# Nanobody designs against a Comamonadaceae Sel1 repeat-containing protein

Target, possibly one domain of the full protein: MAWWKRIGCGFQLLLIFSLLIGTYTAWWWIDSARTCETQDEYNLRGICLMRIQERAEQGDNAAQWTYGAYLETERREQEARVWQVRAMHGAQDGLDMRDEMIGYCDRKPGFEAHTVESIMLRVVQTSPDAHLTLLQLYTYPGCGALDLDKASAQIPLLTQCAHLSIEHYLRTASEKHYRVPLATRAAIRSNISLCEKELADPPPMGTTVREFMPVRRQSLDALSRSLAALEP

Starting nanobody (binder), numbered sequentially: QVQLVESGGGLVQAGGSLRLSCAASGITFRIYAMGWYRQAPGKERELVAGISSFDTSTYYADSVKGRFTISRDNAKNTVYLQMNSLKPEDTAVYYCAAVTDYVRNLTYWGQGTQVTVSS

Predicted structure:
Amino acid sequence: MAWWKRIGCGFQLLLIFSLLIGTYTAWWWIDSARTCETQDEYNLRGICLMRIQERAEQGDNAAQWTYGAYLETERREQEARVWQVRAMHGAQDGLDMRDEMIGYCDRKPGFEAHTVESIMLRVVQTSPDAHLTLLQLYTYPGCGALDLDKASAQIPLLTQCAHLSIEHYLRTASEKHYRVPLATRAAIRSNISLCEKELADPPPMGTTVREFMPVRRQSLDALSRSLAALEP
Amino acid sequence: QVQLVESGGGLVQAGGSLRLSCAASGITFRIYAMGWYRQAPGKERELVAGISSFDTSTYYADSVKGRFTISRDNAKNTVYLQMNSLKPEDTAVYYCAAVTDYVRNLTYWGQGTQVTVSS
């Protein structure tokens, strides 16, 4: 009978330790989740860093970019490049990577303009929104990427409102004394109509993008004036 | 590794002037529209001024029209807010933001700079 109580005591201690481990594990998960929501790539640490790294290793495109950005903040540039180049080559829905890829061609190995172009030409076969990235690449003044003939060819293929990028195209065309083709002017008019519809009935978007709608309205009005100035 | 760093805030007398700057790094600055937002204590954040990706399409909130001027310098990757004829109601934290054409939320924010206008 005494040994049974000692065995029962040991079982009670095992239950207590198991509950303590379980509650610590649950608290650790909850605290990690709260911390992760407030961490950016400059302050990515602890469990959030481990989770992002694990997802990046599993092929998550957004996580690969985030982990690469973290490695840059840690001055681990060569390692960062591996992940960023991998994220670029796996691009299918990594739209938040496109602007950064274009700007890197002057500064980072593996982001040469011909490499970015090659990848986006593949991506447009399954994701037509990549025509926007090609337009932005062909209007970028660095790395030998600037090609207004190729840029002009992208505009009719756009499937989304692109008034900021088209405004940039028209400004670049003006600076280079480039004659905008008539077909491209017609495509710009079509995109303006698409932008008017999106402004009137905006798709679900983040609060910040919605709050920026007045700037989008002013930019669209300026684009319309710039296009009208080209027409005889 | 996008950074937007605001500067130029501070304490100023009513009727005075300040110039805010926002230096951007880690983005292709030329393709972003830039905006200045402000948030006063206990109030919702509001867009104060915006400028298109290339230069000249500007927006101003009605409360600041004629007093504030937004500008950008693409060579320095910097956006400015010149604030003249400041009023006590302009007291807020001012935030820089960058927005692009993509339908996904590709908005970047600065940490903010305090502007205080005394009576």

All structures and binding outcomes here come from computation, and none has been measured.

## 1. Design R30->P

Binder R30, in CDR1, rests against target H168 in the starting design, which is the first template. Proline is predicted to leave binding essentially unchanged, and the template stays. P30 makes no steady contact, suggesting that the arginine's packing contributes little here.

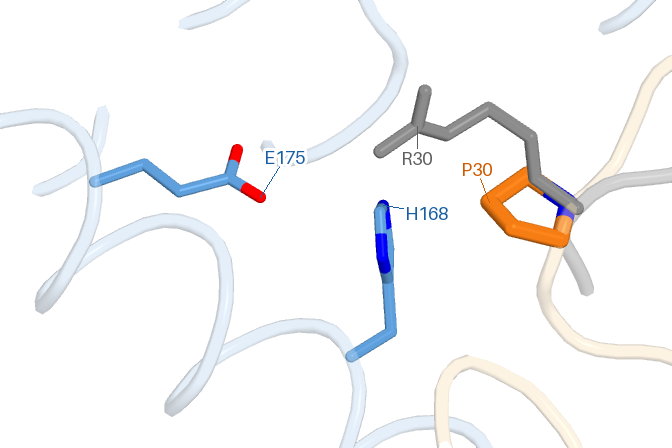
R30->P near target H168 and E175, with the old side chain gray, the new one orange and target residues blue. Only one of the repeated predictions is pictured each time, with dashes for its possible hydrogen bonds; a bond that most other predictions lack is treated as absent in the text.

## 2. Design I31->V, S52->Q

Binder I31 (CDR1) lies against target D99, Q136 and H168, while binder S52 (CDR2) hydrogen-bonds to target E167 and touches S219. Together, the edits are predicted to diminish binding sharply. No reliable complex emerges. Valine may leave a gap, or glutamine may crowd its site, but their effects cannot be separated.

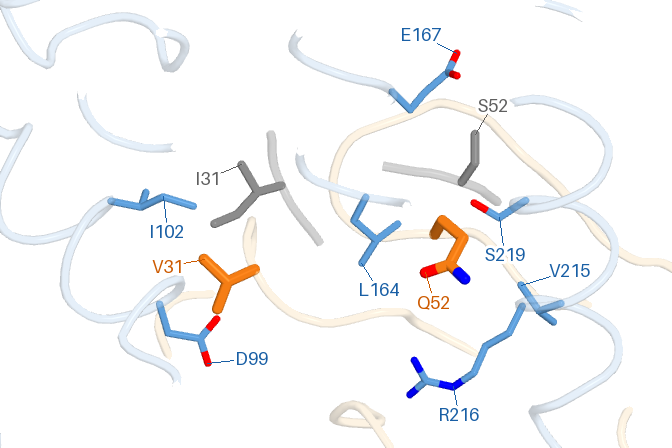
I31->V and S52->Q, with target D99, I102, E167 and S219.

## 3. Design G35->R, T56->S

Binder G35 (CDR1) grazes target F212, and binder T56 (CDR2) has no lasting contact. This pair is predicted to diminish binding greatly, and the binder's placement becomes uncertain. A long, charged arginine beside hydrophobic F212 is the likelier cause, although neither edit is tested alone.

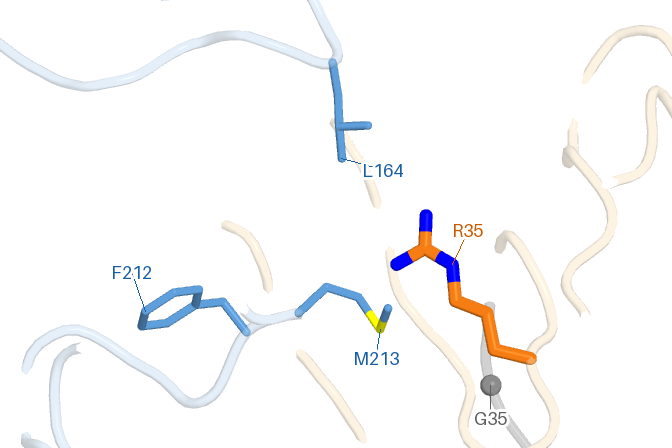
G35->R beside target L164, F212 and M213.

## 4. Design D55->K

In CDR2, binder D55 forms a salt bridge with target R171. Reversing its charge is predicted to diminish binding severely. No dependable pose remains, plausibly because lysine turns attraction to R171 into repulsion.

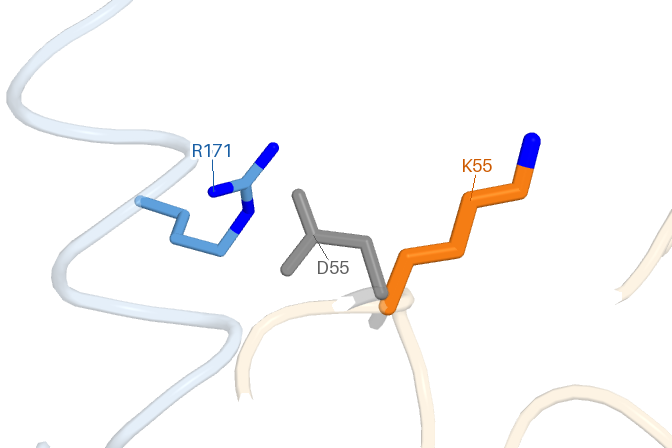
D55->K next to target R171.

## 5. Design T58->V

Binder T58, also in CDR2, only brushes target Q218. The edit is predicted to diminish binding, and it yields no trustworthy pose. Valine has a similar shape but lacks the hydroxyl; so faint a contact does not explain the loss.

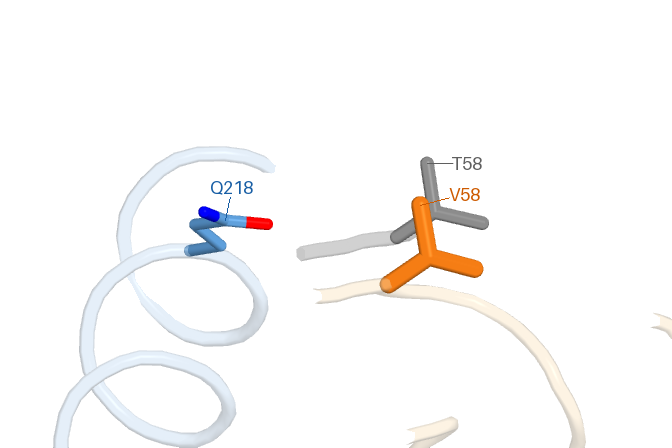
T58->V near target Q218.

## 6. Design D101->Y

Binder D101, in CDR3, sits against target A162 and L164. It hydrogen-bonds to the backbone of target L164 and S165 and to the S165 side chain. Tyrosine is predicted to diminish binding drastically, leaving the complex unresolved. A compact carboxylate suits the exposed backbone NH groups at the start of a helix, and a bulky ring probably cannot replace it.

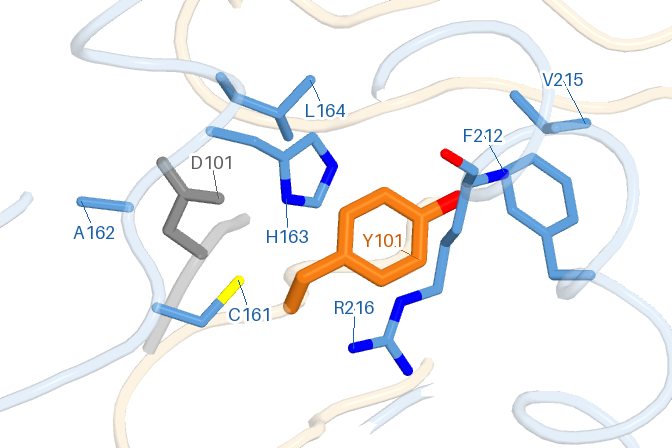
D101->Y among target A162, H163, L164 and F212.

## 7. Design Y59->S

The ring of binder Y59 (CDR2) covers target P214, V215 and Q218. Shrinking it to serine is predicted to diminish binding. The variant finds no convincing pose, probably because serine is too small and polar to cover this largely hydrophobic patch.

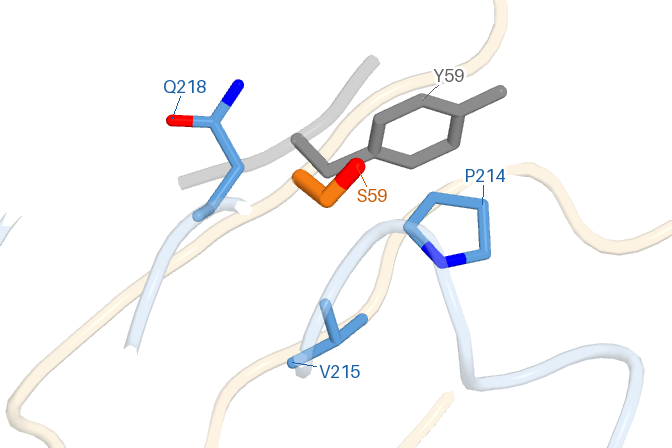
Y59->S facing target P214, V215 and Q218.

## 8. Design F54->D

Binder F54 (CDR2) leans on target H168 and R171. Aspartate is predicted to boost binding, and this design becomes the template. D54 contacts target E167, despite their like charges, and its backbone hydrogen-bonds to R171. Extra negative charge near R171 may outweigh the repulsion, although no new salt bridge appears.

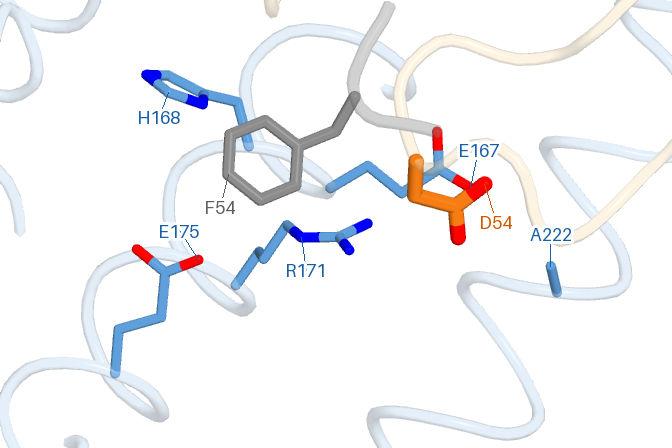
F54->D with target E167, H168 and R171.

## 9. Design M34->T

Binder M34 (CDR1) has only marginal contact with target F212. The edit is predicted to diminish binding steeply, and no credible pose is found. Since this position usually points into the nanobody core, threonine may undermine support for the binding loops.

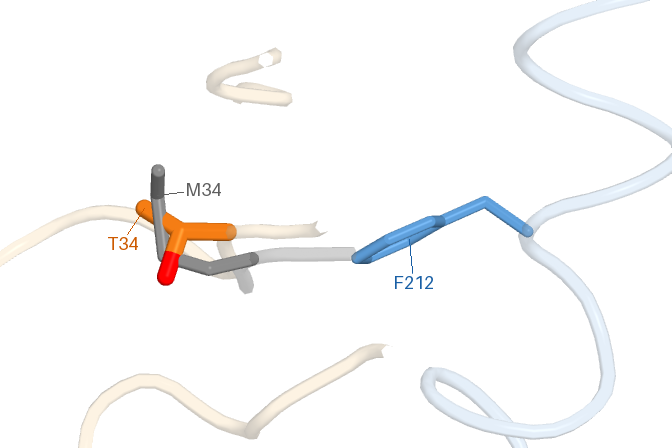
M34->T near target F212.

## 10. Design T28->I

In the template, binder T28 (CDR1) rests on target Y140. Isoleucine is predicted to boost binding and joins F54->D in the new template. I28 packs against both target I102 and Y140, a hydrophobic pair that likely suits its larger, nonpolar side chain. Elsewhere, binder Q1 reaches target E41, binder I27 meets target D99, and binder R104 forms a salt bridge with target D93.

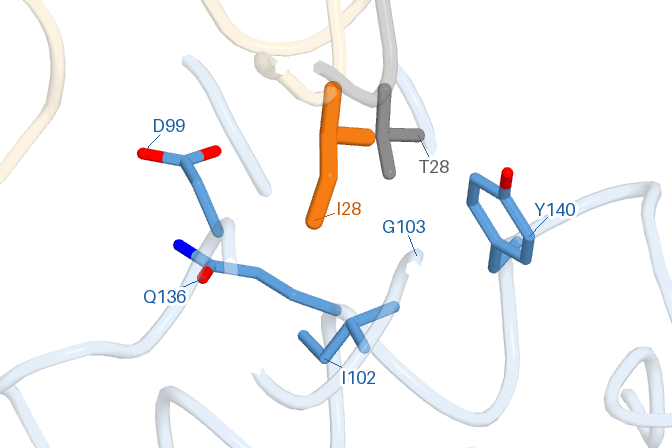
T28->I beside target I102 and Y140.

## 11. Design I31->Y

Binder I31 now lies against target Q136 and H168. Tyrosine in its place is predicted to diminish binding. Y31 retains both contacts and adds hydrogen bonds to target T139 and the Q136 backbone. However, binder Q1 and I27 lose their new contacts, and binder D54 loses its bond to target R171. The larger ring may shift the binder enough to cost more than it adds.

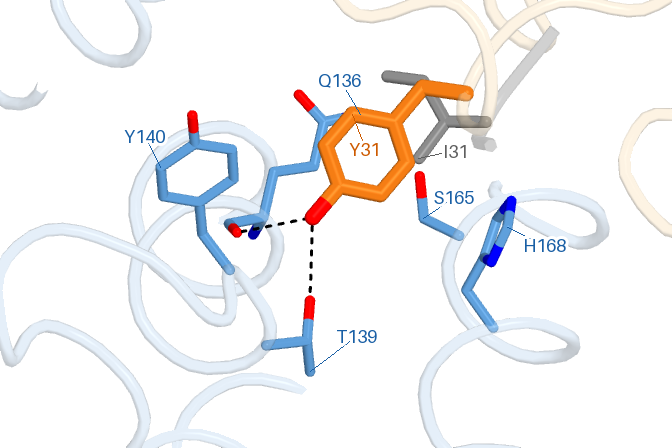
I31->Y with target Q136, T139 and H168.

## 12. Design S57->E

Binder S57 (CDR2) touches target Q218 and hydrogen-bonds to its backbone. The edit is predicted to diminish binding. E57 gains a salt bridge with target R225 but gives up the backbone bond. Salt bridges from binder D55 to target R171 and from binder R104 to target D96 also disappear, so the new charge pair seems a poor trade.

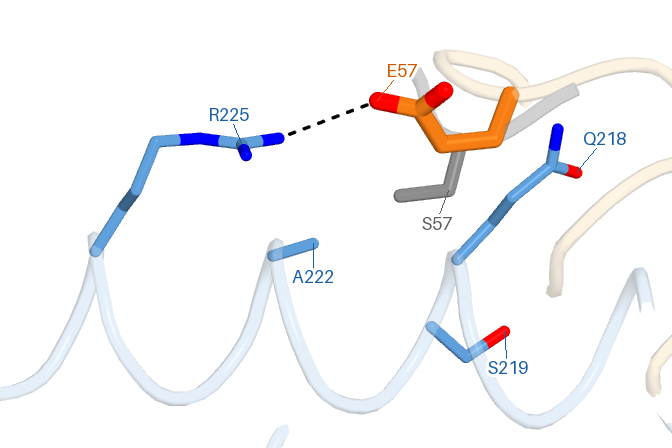
S57->E near target Q218 and R225.

## 13. Design T100->V

In the template, binder T100 (CDR3) lightly touches target R98 and L164. Removing its hydroxyl by a change to valine is predicted to diminish binding. V100 remains in weak contact, and binder Y102 reaches target R216, but binder D54 and D55 both lose their bonds to target R171. The local contacts do not explain these distant losses.

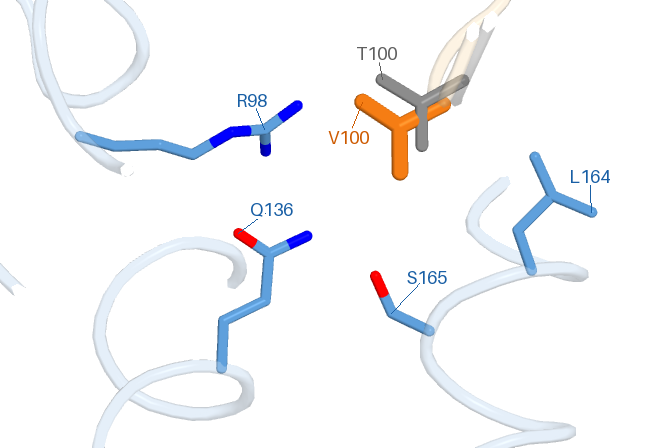
T100->V with target R98, Q136 and L164.

## 14. Design R30->S, M34->T

These CDR1 edits replace binder R30, which rests on target H168, and binder M34, which skims target F212. The combination is predicted to diminish binding. S30 hardly reaches H168, T34 still skims F212, and binder Q1, I27 and Y102 each lose a contact. The earlier tolerance of proline at position 30 makes M34->T the stronger suspect.

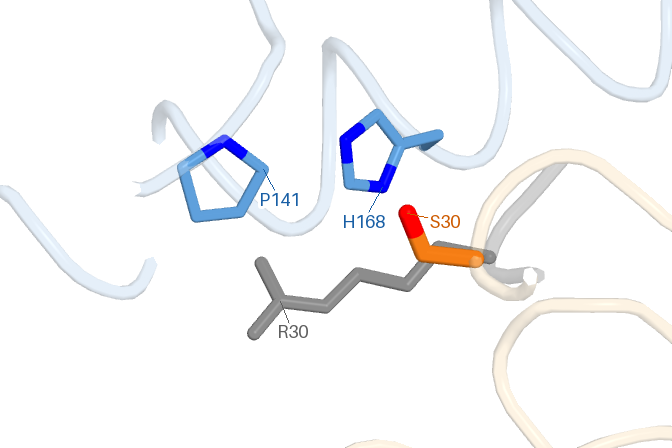
R30->S near target P141 and H168.

## 15. Design M34->T

Binder M34, at the edge of target F212, is now edited alone in the template carrying D54 and I28. Threonine is again predicted to diminish binding, though less severely than in design 9. The faint F212 contact persists, while binder I27 leaves target D99 and binder D55 and R104 lose salt bridges. The edit therefore suffices for a loss without R30->S, consistent with a structural role for methionine.

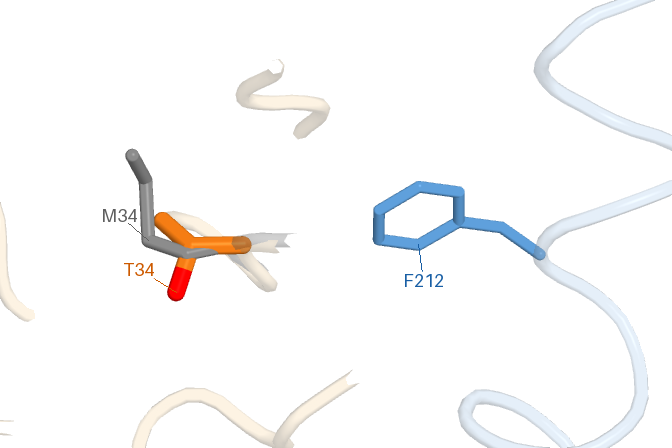
M34->T alongside target F212.

## 16. Design S53->R

Binder S53 (CDR2) hydrogen-bonds to target E167 in the template. Arginine is predicted to diminish binding heavily, and no reliable pose results. Although its charge complements E167, it is probably too large for a position so close to the target helix.

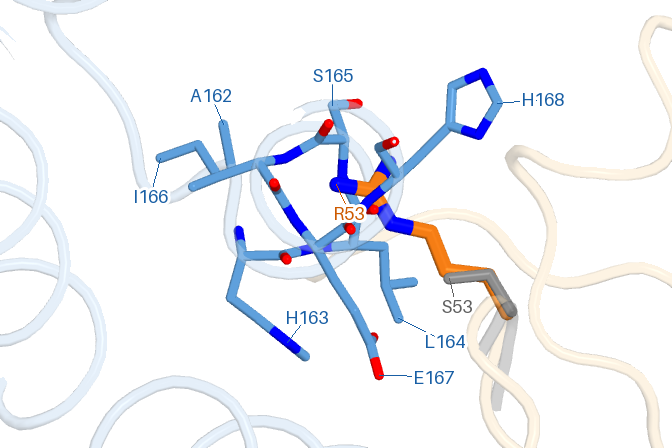
S53->R overlaid on the template's pose, with target L164, S165, E167 and H168.

## 17. Design S52->G, T107->D

Binder S52 (CDR2) now only grazes target E167, V215 and S219, and binder T107 (CDR3) sits against target T208. The two edits are predicted to boost binding, and both are kept. G52 stays in light contact with V215 and S219. D107 adds a hydrogen bond to T208, while binder R104 loses its salt bridge with target D96. The new bond or extra room at position 52 may account for the gain, but neither edit is isolated.

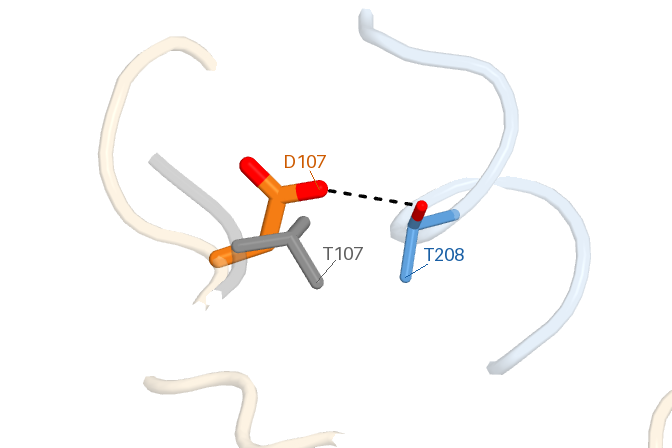
T107->D next to target T208.

## The best design

Design 17 is the best overall, carrying T28->I, S52->G, F54->D and T107->D. It is predicted to bind far better than the starting nanobody, with moderate confidence in the modelled interface.

Final sequence: QVQLVESGGGLVQAGGSLRLSCAASGIIFRIYAMGWYRQAPGKERELVAGIGSDDTSTYYADSVKGRFTISRDNAKNTVYLQMNSLKPEDTAVYYCAAVTDYVRNLDYWGQGTQVTVSS

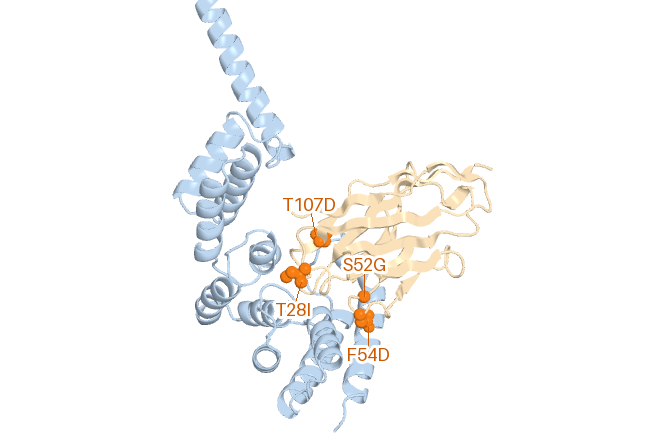
The final complex, with the target pale blue, the binder pale orange and the changed side chains as orange spheres.

## What the target wants from a binder

The predictions favor acidic side chains at three sites. Binder D101 bonds to the start of the target helix at H163 to S165, and binder D54 and D55 lie beside target R171. Binder D107 bonds to target T208, although its benefit is seen only together with G52.

They also favor nonpolar cover: isoleucine at binder position 28 against target I102 and Y140, isoleucine at 31 against target Q136 and H168, and a tyrosine ring at 59 over target P214 and V215. Binder A33, Y37, L47 and V99 surround target F212 in the final model, but no edit tests them.

Small residues appear to suit binder positions 52, 53 and 57, and probably 35. M34, T58 and T100 are worth retaining despite their sparse contacts, whereas position 30 tolerates proline. The predictions disfavor positive charge at 55, bulk at 31, 53 or 101, and new hydrogen bonds or salt bridges that come at the expense of existing ones.